# A Nanobody Against MarA: Design Review

The target is MarA from *Rapidithrix thailandica*; the sequence used here may be a single domain of the protein. The binder is a nanobody of 118 residues, numbered sequentially along the chain shown, not by an antibody scheme.

Target sequence: MSELVTSTTLLDETYVEIFIDSENKVIVARWKGFLKSDQMEKGMNTLINNISKKGITKHLSDHTELKVLSSDLQKRLVEDGLPAFERVGITKLAVKTADDIFAVATVEKVNNTTQIGKMTIKSFNTDQQCLDWLNE

Starting design: QVQLVESGGGLVQPGGSLRLSCVASGFTDRLYLMNWFRQAPGKEREFVAGVNMLFGLIYYADSVKGRFTVSRDDAKNTVYLQMNSLKPEDTGVYYCKRDRLLTDDTLWGQGTQVTVSS

Predicted structure:
């Protein structure tokens, strides 16, 4: 069973930690707090440049500590970010989210897969779930 | 066919609570925003709260922050708006709206009336 290990830190700011786990061959971003436009751009640029330069195909995006964003930033994150990830070679994107339910439901019943070009996106609640899927 | 159905509106006294539901059918992925808007008599629709369904990110208008909570139940394709500490200013028709991402596709629900009066 693999564990996520920081091999190389690429960015370590109050709003995002970005690092590579070389053993699992994954680039990880842990987003935090109330993200501003310039902070999102710096984090995204760091990711895109390193994915492209290092030929990485697996990304874990951790949103569990990310706070409220404006509607505009939500749209930009998806509409600018996801096509860029696919273009630079990401084939699997695991999104780590917090459970957010007020009604009881089982996670296994939910359609969890999104496809953008050759990139598959799935959401999970823990690092280990993300890694297990990314390594399949 | 994709549809949005709101429910849970009603008449409530100031300080009271209501929970609105927006049930989405016909969706096959999470590439959309689900937003709550409201429209008071004689005013334009205004944003209240929402969620990015792909990333699970929740956001609020300043006027409701701390009083309203958005949540979701992915197994039921439902987004909820829990409204606490209701004020007369919260009176209006509440709509859920889906904004599909990567395309210019918008869908509105029919609306549900919320009335807060003493």
């Amino acid at each position: 069973m693999s564990e996520l290990v920081t091999s190389t830190t690429l960015l370590d700011e109050t709003y995002v930690e970005i690092f590579i786990d070389s053993e699992n061959k994954v680039i990880v971003a842990r987003w935090k707090g109330f993200l501003k436009s310039d902070q999102m751009e710096k984090g995204m640029n760091t990711l895109i440049n390193n994915i492209s330069k290092k030929g990485i195909t697996k990304h874990l995006s951790d949103h569990t500590e990310l706070k409220v964003l404006s509607s505009d930033l939500q749209k930009r994150l998806v509409e600018d970010g996801l096509p860029a990830f696919e273009r630079v070679g990401i084939t699997k994107l695991a999104v780590k989210t917090a459970d957010d339910i007020f009604a009881v439901a089982t996670v296994e019943k939910v359609n969890n897969t999104t496809q953008i070009g050759k990139m598959t996106i799935k959401s999970f609640n823990t690092d280990q779930q993300c890694l297990d899927w990314l390594n399949e | 066919q994709v549809q949005l159905v709101e429910s849970g509106g009603g008449l409530v006294q100031p300080g009271g609570s209501l929970r609105l539901s927006c049930v989405a059918s016909g969706f096959t992925d999470r590439l959309y925003l689900m937003n709550w808007f409201r429209q008071a008599p004689g005013k334009e629709r205004e944003f209240v709260a929402g969620v990015n369904m792909l990333f699970g990110l929740i956001y609020y208008a300043d006027s409701v922050k701390g009083r309203f909570t958005v949540s979701r139940d992915d197994a039921k394709n439902t987004v909820y708006l829990q409204m606490n500490s209701l004020k007369p200013e919260d009176t209006g028709v509440y709509y859920c709206k889906r904004d599909r991402l990567l395309t210019d596709d918008t869908l509105w629900g029919q609306g549900t009336q919320v009335t807060v009066s003493s």

The starting design has no settled place on MarA: the model cannot position it with confidence, so it offers no contacts worth interpreting. Each step below changes the running best, meaning the best design so far, and is compared with it. All structures and effects described here are computed, not measured, and real binding may differ.

## Step 1: L33M + L54I + F55L

This step changes L33 in CDR1 to methionine, and L54 and F55 in CDR2 to isoleucine and leucine. Together, the changes are predicted to stabilize the complex, and all three are carried forward.

The starting design gives no reliable contacts for comparison, but the new one has a readable interface. The binder's M33 lies against S71 and K75 on a target helix. I54 rests on V78 of that helical region and on T114 and I121 in neighboring strands. L55 nestles among H63, Q74, L77 and V78, while its backbone hydrogen-bonds to H63. A likely reason for the gain is that nonpolar side chains suit the greasy parts of this surface, though the step does not show which change matters most.

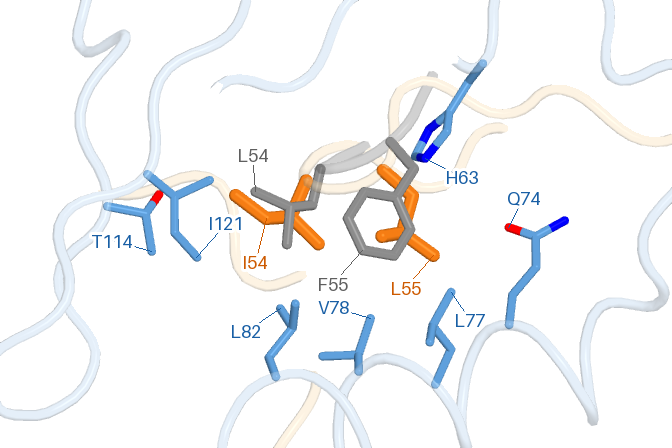
Close-up of L54I and F55L, with the old side chains in gray, the new ones in orange and target residues including H63, L77, V78, T114 and I121 in blue. Throughout, dashed lines are the polar contacts of just the one model drawn; only those that persist from model to model count as bonds in the text.

## Step 2: I54L + L55T + L57T

Three CDR2 positions change here: I54 to leucine, and L55 and L57 to threonine. The combination is predicted to strongly destabilize the complex, so the running best stays as it was.

In that design, I54 covers V78, T114 and I121, L55 sits among H63, Q74, L77 and V78, and L57 reaches H63, L66, L69 and Q74. The variant has no reliable placement, so none of these contacts can be counted on. Threonine is smaller and more polar than leucine, which probably suits a patch containing L66, L69 and L77 less well. The three effects cannot be separated.

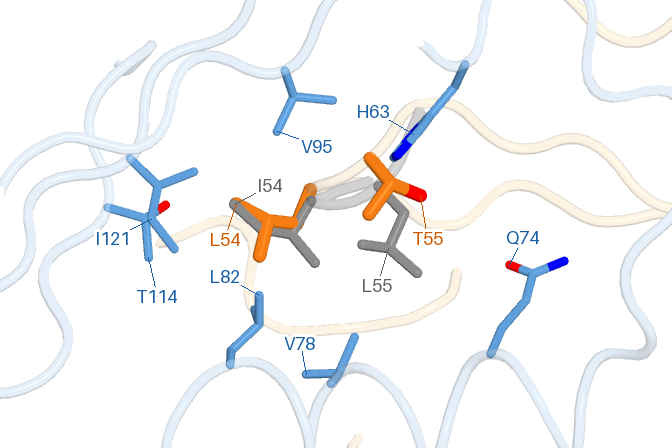
Close-up of I54L and L55T laid onto the earlier pose, near target residues H63, Q74, V78, T114 and I121.

## Step 3: L101F + L102M

Two neighboring CDR3 residues change, L101 to phenylalanine and L102 to methionine. The pair is predicted to stabilize the complex, and both changes are carried forward.

L101 already touches K75 and V78 on the target; F101 keeps both and adds E79. L102 meets only E79, whereas M102 also reaches V78 and P83 and gains a backbone hydrogen bond to E79. There are losses elsewhere: the binder's R30 gives up a hydrogen bond to target S123, M33 leaves K75, and the binder's own S71 leaves target F102. The larger side chain at 101 may simply cover more of the helix, but the two changes were made together and share the credit.

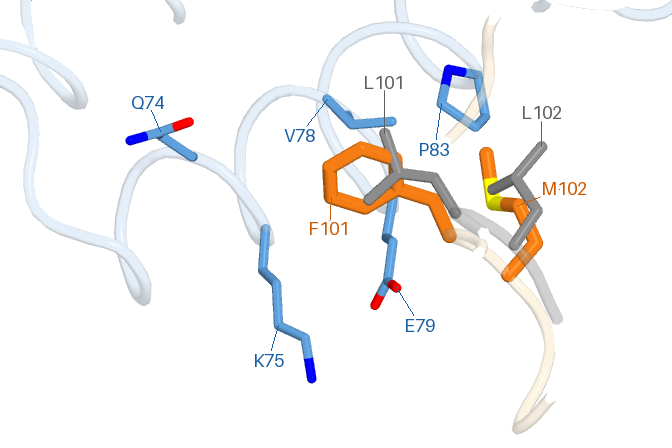
Close-up of L101F and L102M beside target residues K75, V78, E79 and P83.

## Step 4: L55E

A single change in CDR2 turns L55 into glutamate. It is predicted to strongly destabilize the complex, and L55 is kept.

L55 sits against H63, Q74, L77 and V78, with its backbone hydrogen-bonded to H63. With glutamate there, the model no longer finds a dependable pose. The probable cause is the negative charge, which is costly to bury beside nonpolar residues such as L77 and V78. Because nothing else changes, the predicted loss belongs to this substitution alone.

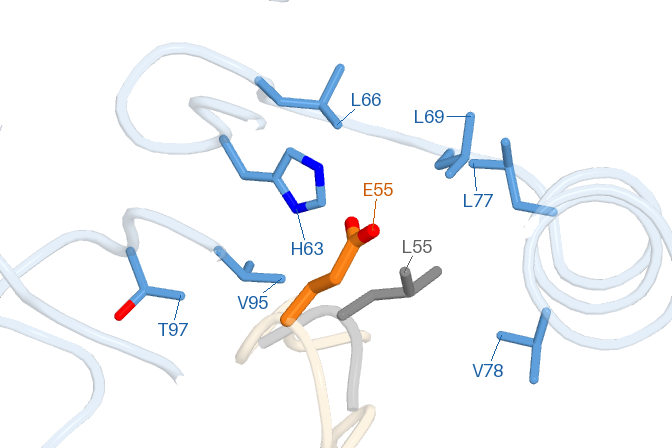
Close-up of L55E laid onto the earlier pose, near target residues H63, L66, L69, L77 and V78.

## Step 5: R30N + I54T + F101T

One residue changes in each binding loop: R30 in CDR1 to asparagine, I54 in CDR2 to threonine, and F101 in CDR3 to threonine. Together they are predicted to strongly destabilize the complex, and none is kept.

In the running best, R30 rests on target N112 and its backbone hydrogen-bonds to T114. I54 covers V78, T114 and I121, while F101 lies along K75, V78 and E79. The variant yields no trustworthy interface. All three replacements are smaller, and two exchange a nonpolar side chain for a polar one, so reduced nonpolar coverage is a plausible explanation. The share owed to each remains unknown.

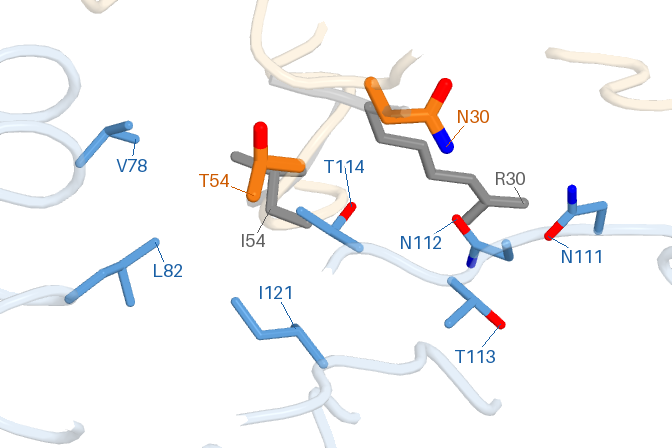
Close-up of R30N and I54T with target residues V78, N111, N112, T114 and I121.

## Step 6: M33H + L55H + F101Y

M33 in CDR1 and L55 in CDR2 both become histidine, and F101 in CDR3 becomes tyrosine. The set is predicted to strongly destabilize the complex, leaving the running best unchanged.

Before the changes, M33 touches target Q74, L55 occupies its place among H63, Q74, L77 and V78, and F101 spans K75, V78 and E79. Afterwards the binder's position is uncertain. Histidine is more polar than leucine, which may count against it at position 55, but the other two changes could also contribute.

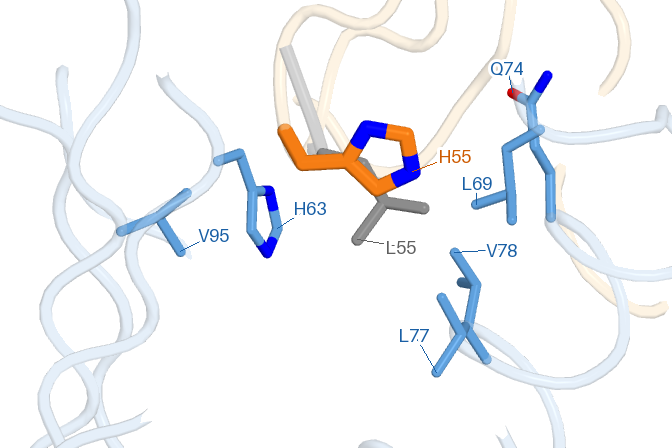
Close-up of L55H laid onto the earlier pose, near target residues H63, L69, Q74, L77 and V78.

## Step 7: L31F

Here L31 in CDR1 becomes phenylalanine, with no other change. This is predicted to strongly destabilize the complex, so L31 remains.

L31 makes nonpolar contact with T114 and I116 of the target. The phenylalanine variant has no confident placement, even though its side chain is also nonpolar. Size is therefore the more likely issue: the larger aromatic ring may not fit where leucine does.

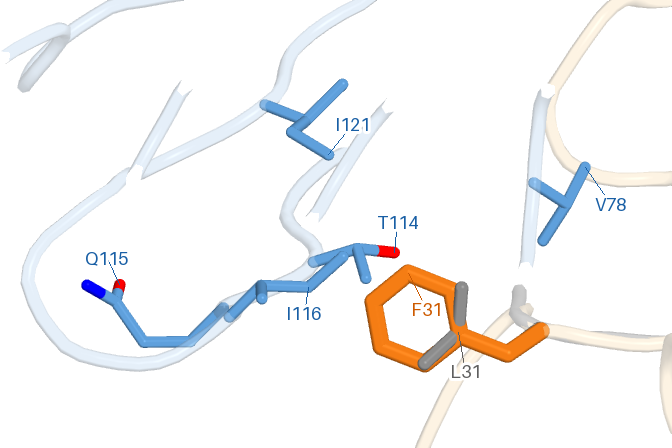
Close-up of L31F laid onto the earlier pose, near target residues T114, Q115, I116 and I121.

## Step 8: I58P

I58, near the end of CDR2, becomes proline. The change is predicted to stabilize the complex and is carried forward.

Locally, the exchange looks unpromising. I58 lies against target I101, while P58 has only a marginal contact with Q74. The additions appear elsewhere: the R30 side chain hydrogen-bonds to the backbone of N111, and the binder's M33 and Y59 both settle against target S71. Proline is more rigid than isoleucine and may favor a loop shape that helps these neighbors, but the contacts do not prove it.

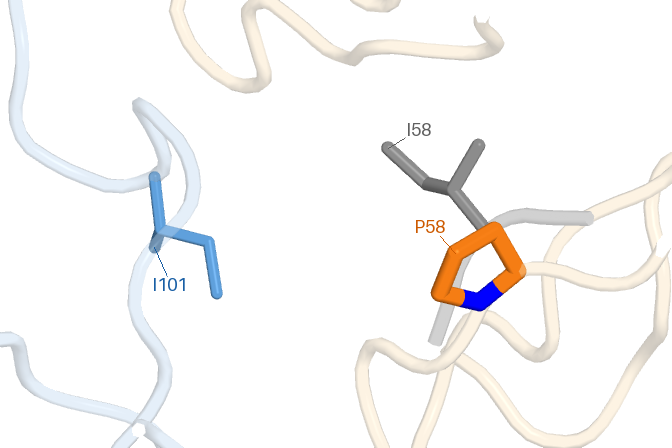
Close-up of I58P beside target residue I101.

## Step 9: F27S

F27, at the start of CDR1, becomes serine. The change is predicted to leave the stability of the complex about the same, and it is not carried forward.

F27 only grazes target N111, and S27 has no lasting contact with the target. The hydrogen bond from the R30 side chain to the backbone of N111 also disappears. Since F27 contributes so little contact, a small effect is unsurprising despite the large difference in size and polarity.

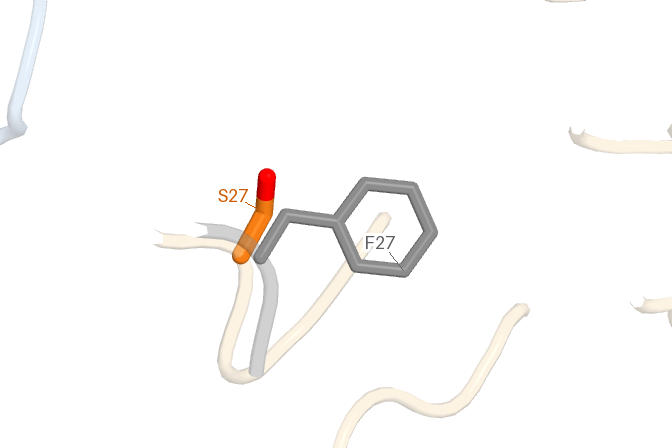
Close-up of F27S, where no target residue is close enough to be drawn.

## Step 10: F27Y + L55Q + Y59F

F27 in CDR1 becomes tyrosine, while in CDR2 L55 becomes glutamine and Y59 becomes phenylalanine. The combination is predicted to strongly destabilize the complex, and the running best stands.

F27 has only a slight contact with N111, and Y59 sits against target S71. L55 has much more to lose, with its contacts to H63, Q74, L77 and V78. No confident interface remains in the variant. Glutamine's polarity is a reasonable suspect at position 55, although this step does not isolate it.

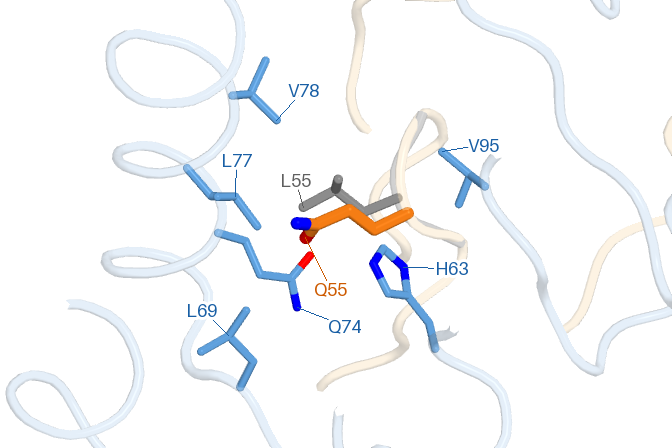
Close-up of L55Q laid onto the earlier pose, near target residues H63, L69, Q74, L77 and V78.

## Step 11: R30W + L31Y + F101R

In CDR1, R30 becomes tryptophan and L31 becomes tyrosine; in CDR3, F101 becomes arginine. Together they are predicted to strongly destabilize the complex, so all three are dropped.

The original R30 joins its side chain to the backbone of N111, touches N112 and makes a backbone hydrogen bond to T114. L31 meets T114 and I116, and F101 covers K75, V78 and E79. The model cannot place the altered binder reliably. One possible factor is charge, since arginine at 101 would put a positive group near the target's positive K75, but the CDR1 changes may matter as much.

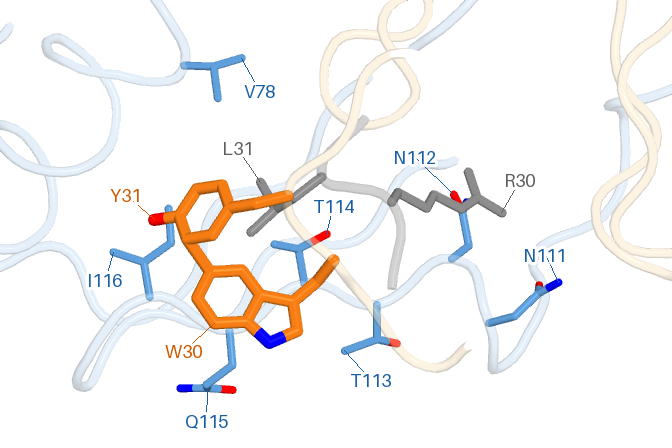
Close-up of R30W and L31Y with target residues N111, N112, T114 and I116.

## Step 12: I54Q + L57V + F101Y

In CDR2, I54 becomes glutamine and L57 becomes valine; in CDR3, F101 becomes tyrosine. This trio is predicted to strongly destabilize the complex and is not adopted.

I54 contacts V78, T114 and I121, L57 fills space beside L66, L69 and Q74, and F101 lies on K75, V78 and E79. None of these contacts can be confirmed in the variant. Glutamine brings polarity to a largely nonpolar spot, and valine is smaller than leucine; either could contribute, as could the added hydroxyl of tyrosine.

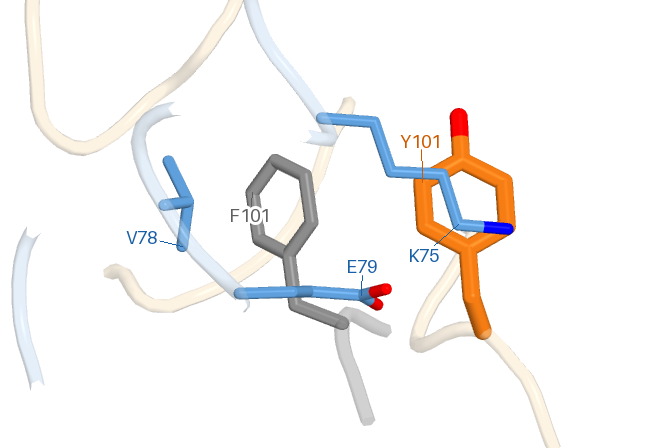
Close-up of F101Y laid onto the earlier pose, near target residues K75, V78 and E79.

## Step 13: R30Y + P58E

R30 in CDR1 becomes tyrosine and P58 in CDR2 becomes glutamate. The pair is predicted to strongly destabilize the complex, and the running best keeps both original residues.

R30 makes its side-chain hydrogen bond to the N111 backbone, its contact with N112 and its backbone bond to T114. P58 merely brushes Q74. The variant has no reliable pose. Tyrosine lacks arginine's positive charge, which may weaken the R30 anchor, but the new negative charge at 58 could be equally important.

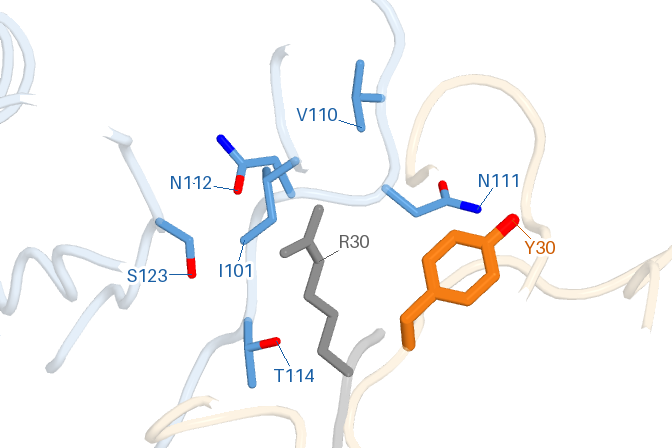
Close-up of R30Y laid onto the earlier pose, near target residues N111, N112, T114 and S123.

## Step 14: L57F

L57 in CDR2 becomes phenylalanine, on its own. The change is predicted to strongly destabilize the complex, so leucine stays.

Unlike many variants here, this one has readable contacts. F57 keeps L57's neighbors, L66, L69 and Q74, and adds K67 and V68. The contacts therefore do not explain the result. Perhaps the bulkier ring fits only at some cost to the rest of the interface, but the useful point is that more contacts do not guarantee a better predicted complex.

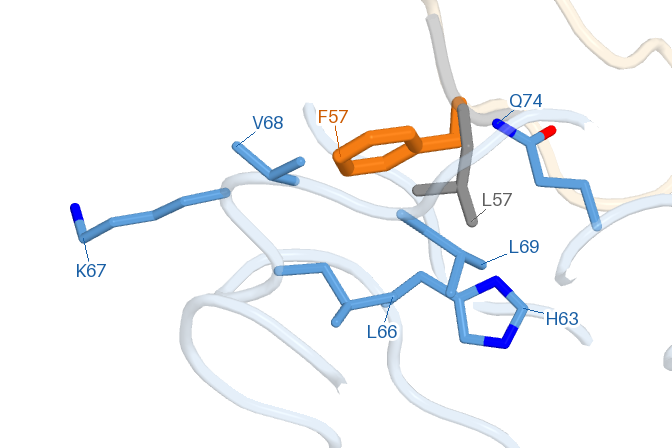
Close-up of L57F with target residues L66, K67, V68, L69 and Q74.

## Step 15: R30K + N52W + F101I

R30 in CDR1 becomes lysine, N52 in CDR2 becomes tryptophan, and F101 in CDR3 becomes isoleucine. Together they are predicted to strongly destabilize the complex, and none is carried forward.

R30 holds its contacts with N111, N112 and T114, N52 hydrogen-bonds to Q74, and F101 spans K75, V78 and E79. The variant gives no dependable interface. Lysine keeps the positive charge at 30, so charge loss cannot be the reason there. Tryptophan's much greater bulk at 52 is one candidate, but the step cannot single it out.

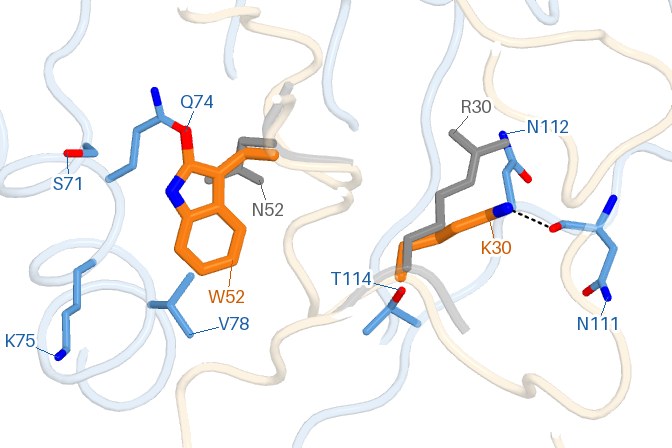
Close-up of R30K and N52W with target residues Q74, K75, N111, N112 and T114.

## Step 16: T28Q + M33E + T103S

In CDR1, T28 becomes glutamine and M33 becomes glutamate; in CDR3, T103 becomes serine. The combination is predicted to strongly stabilize the complex, and all three changes are adopted.

The altered residues themselves explain little. T28 grazes T113, and Q28 grazes N111 as well. M33 gives up its contact with target S71, and E33 gains no steady replacement. Position 103 lacks a lasting contact before and after. Elsewhere, R30 and M53 now lie against target F102, and P58 gains a backbone hydrogen bond to Q74, while F101 leaves E79. These shifts accompany the gain, but do not reveal which change drives it.

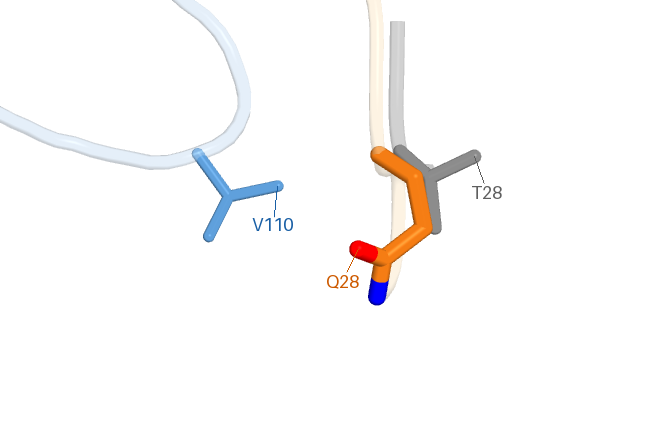
Close-up of T28Q beside target residue V110.

## The best design

The design from step 16 is the best overall and is predicted to be far more stable in complex than the starting design. It carries T28Q, L33E, L54I, F55L, I58P, L101F, L102M and T103S.

Final design: QVQLVESGGGLVQPGGSLRLSCVASGFQDRLYEMNWFRQAPGKEREFVAGVNMILGLPYYADSVKGRFTVSRDDAKNTVYLQMNSLKPEDTGVYYCKRDRFMSDDTLWGQGTQVTVSS

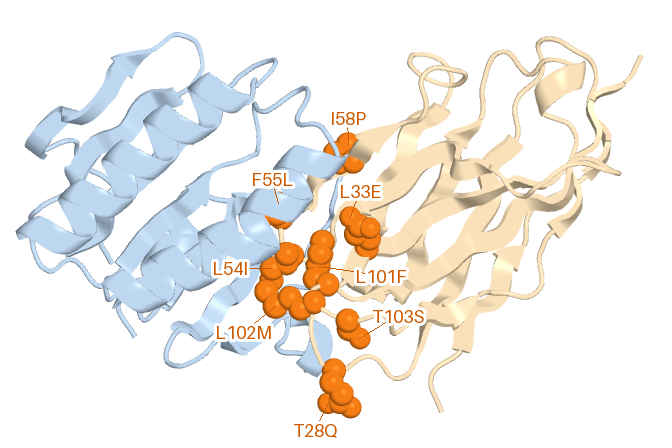
The whole final complex, with the target in pale blue, the binder in pale orange and the side chains that differ from the start shown as orange spheres.

## What this target wants from a binder

The predictions favor a nonpolar CDR2 core. Leucine at 55 is the clearest case: glutamate alone is strongly unfavorable, and threonine, histidine and glutamine appear only in failing combinations. Leucine is also favored at 57, where phenylalanine alone fails despite wider contact. Isoleucine at 54 suits V78, T114 and I121, though its alternatives were never tested alone.

In CDR1, keep leucine at 31, since phenylalanine alone is strongly unfavorable. Arginine at 30 is a sensible choice to preserve: in the final design it reaches F102, N112 and T114. Its replacements always came with other changes, so its own importance is unproven.

In CDR3, phenylalanine at 101 covers K75 and V78, while methionine at 102 meets E79, partly through its backbone. Both arrived together, and later replacements at 101 were never isolated. At the edge of CDR2, proline at 58 is favored over isoleucine, and asparagine at 52 offers a polar partner for Q74. The framework adds backbone hydrogen bonds from R72 and D74 to the target loop around I101 and A103.

Above all, avoid placing charge at 55 or bulky rings at 31 and 57. Positions with little contact, such as 27, may tolerate more variation, but F27S is neutral, not helpful. Glutamate at 33 belongs to a successful combination, so it is best treated as part of that set until tested alone.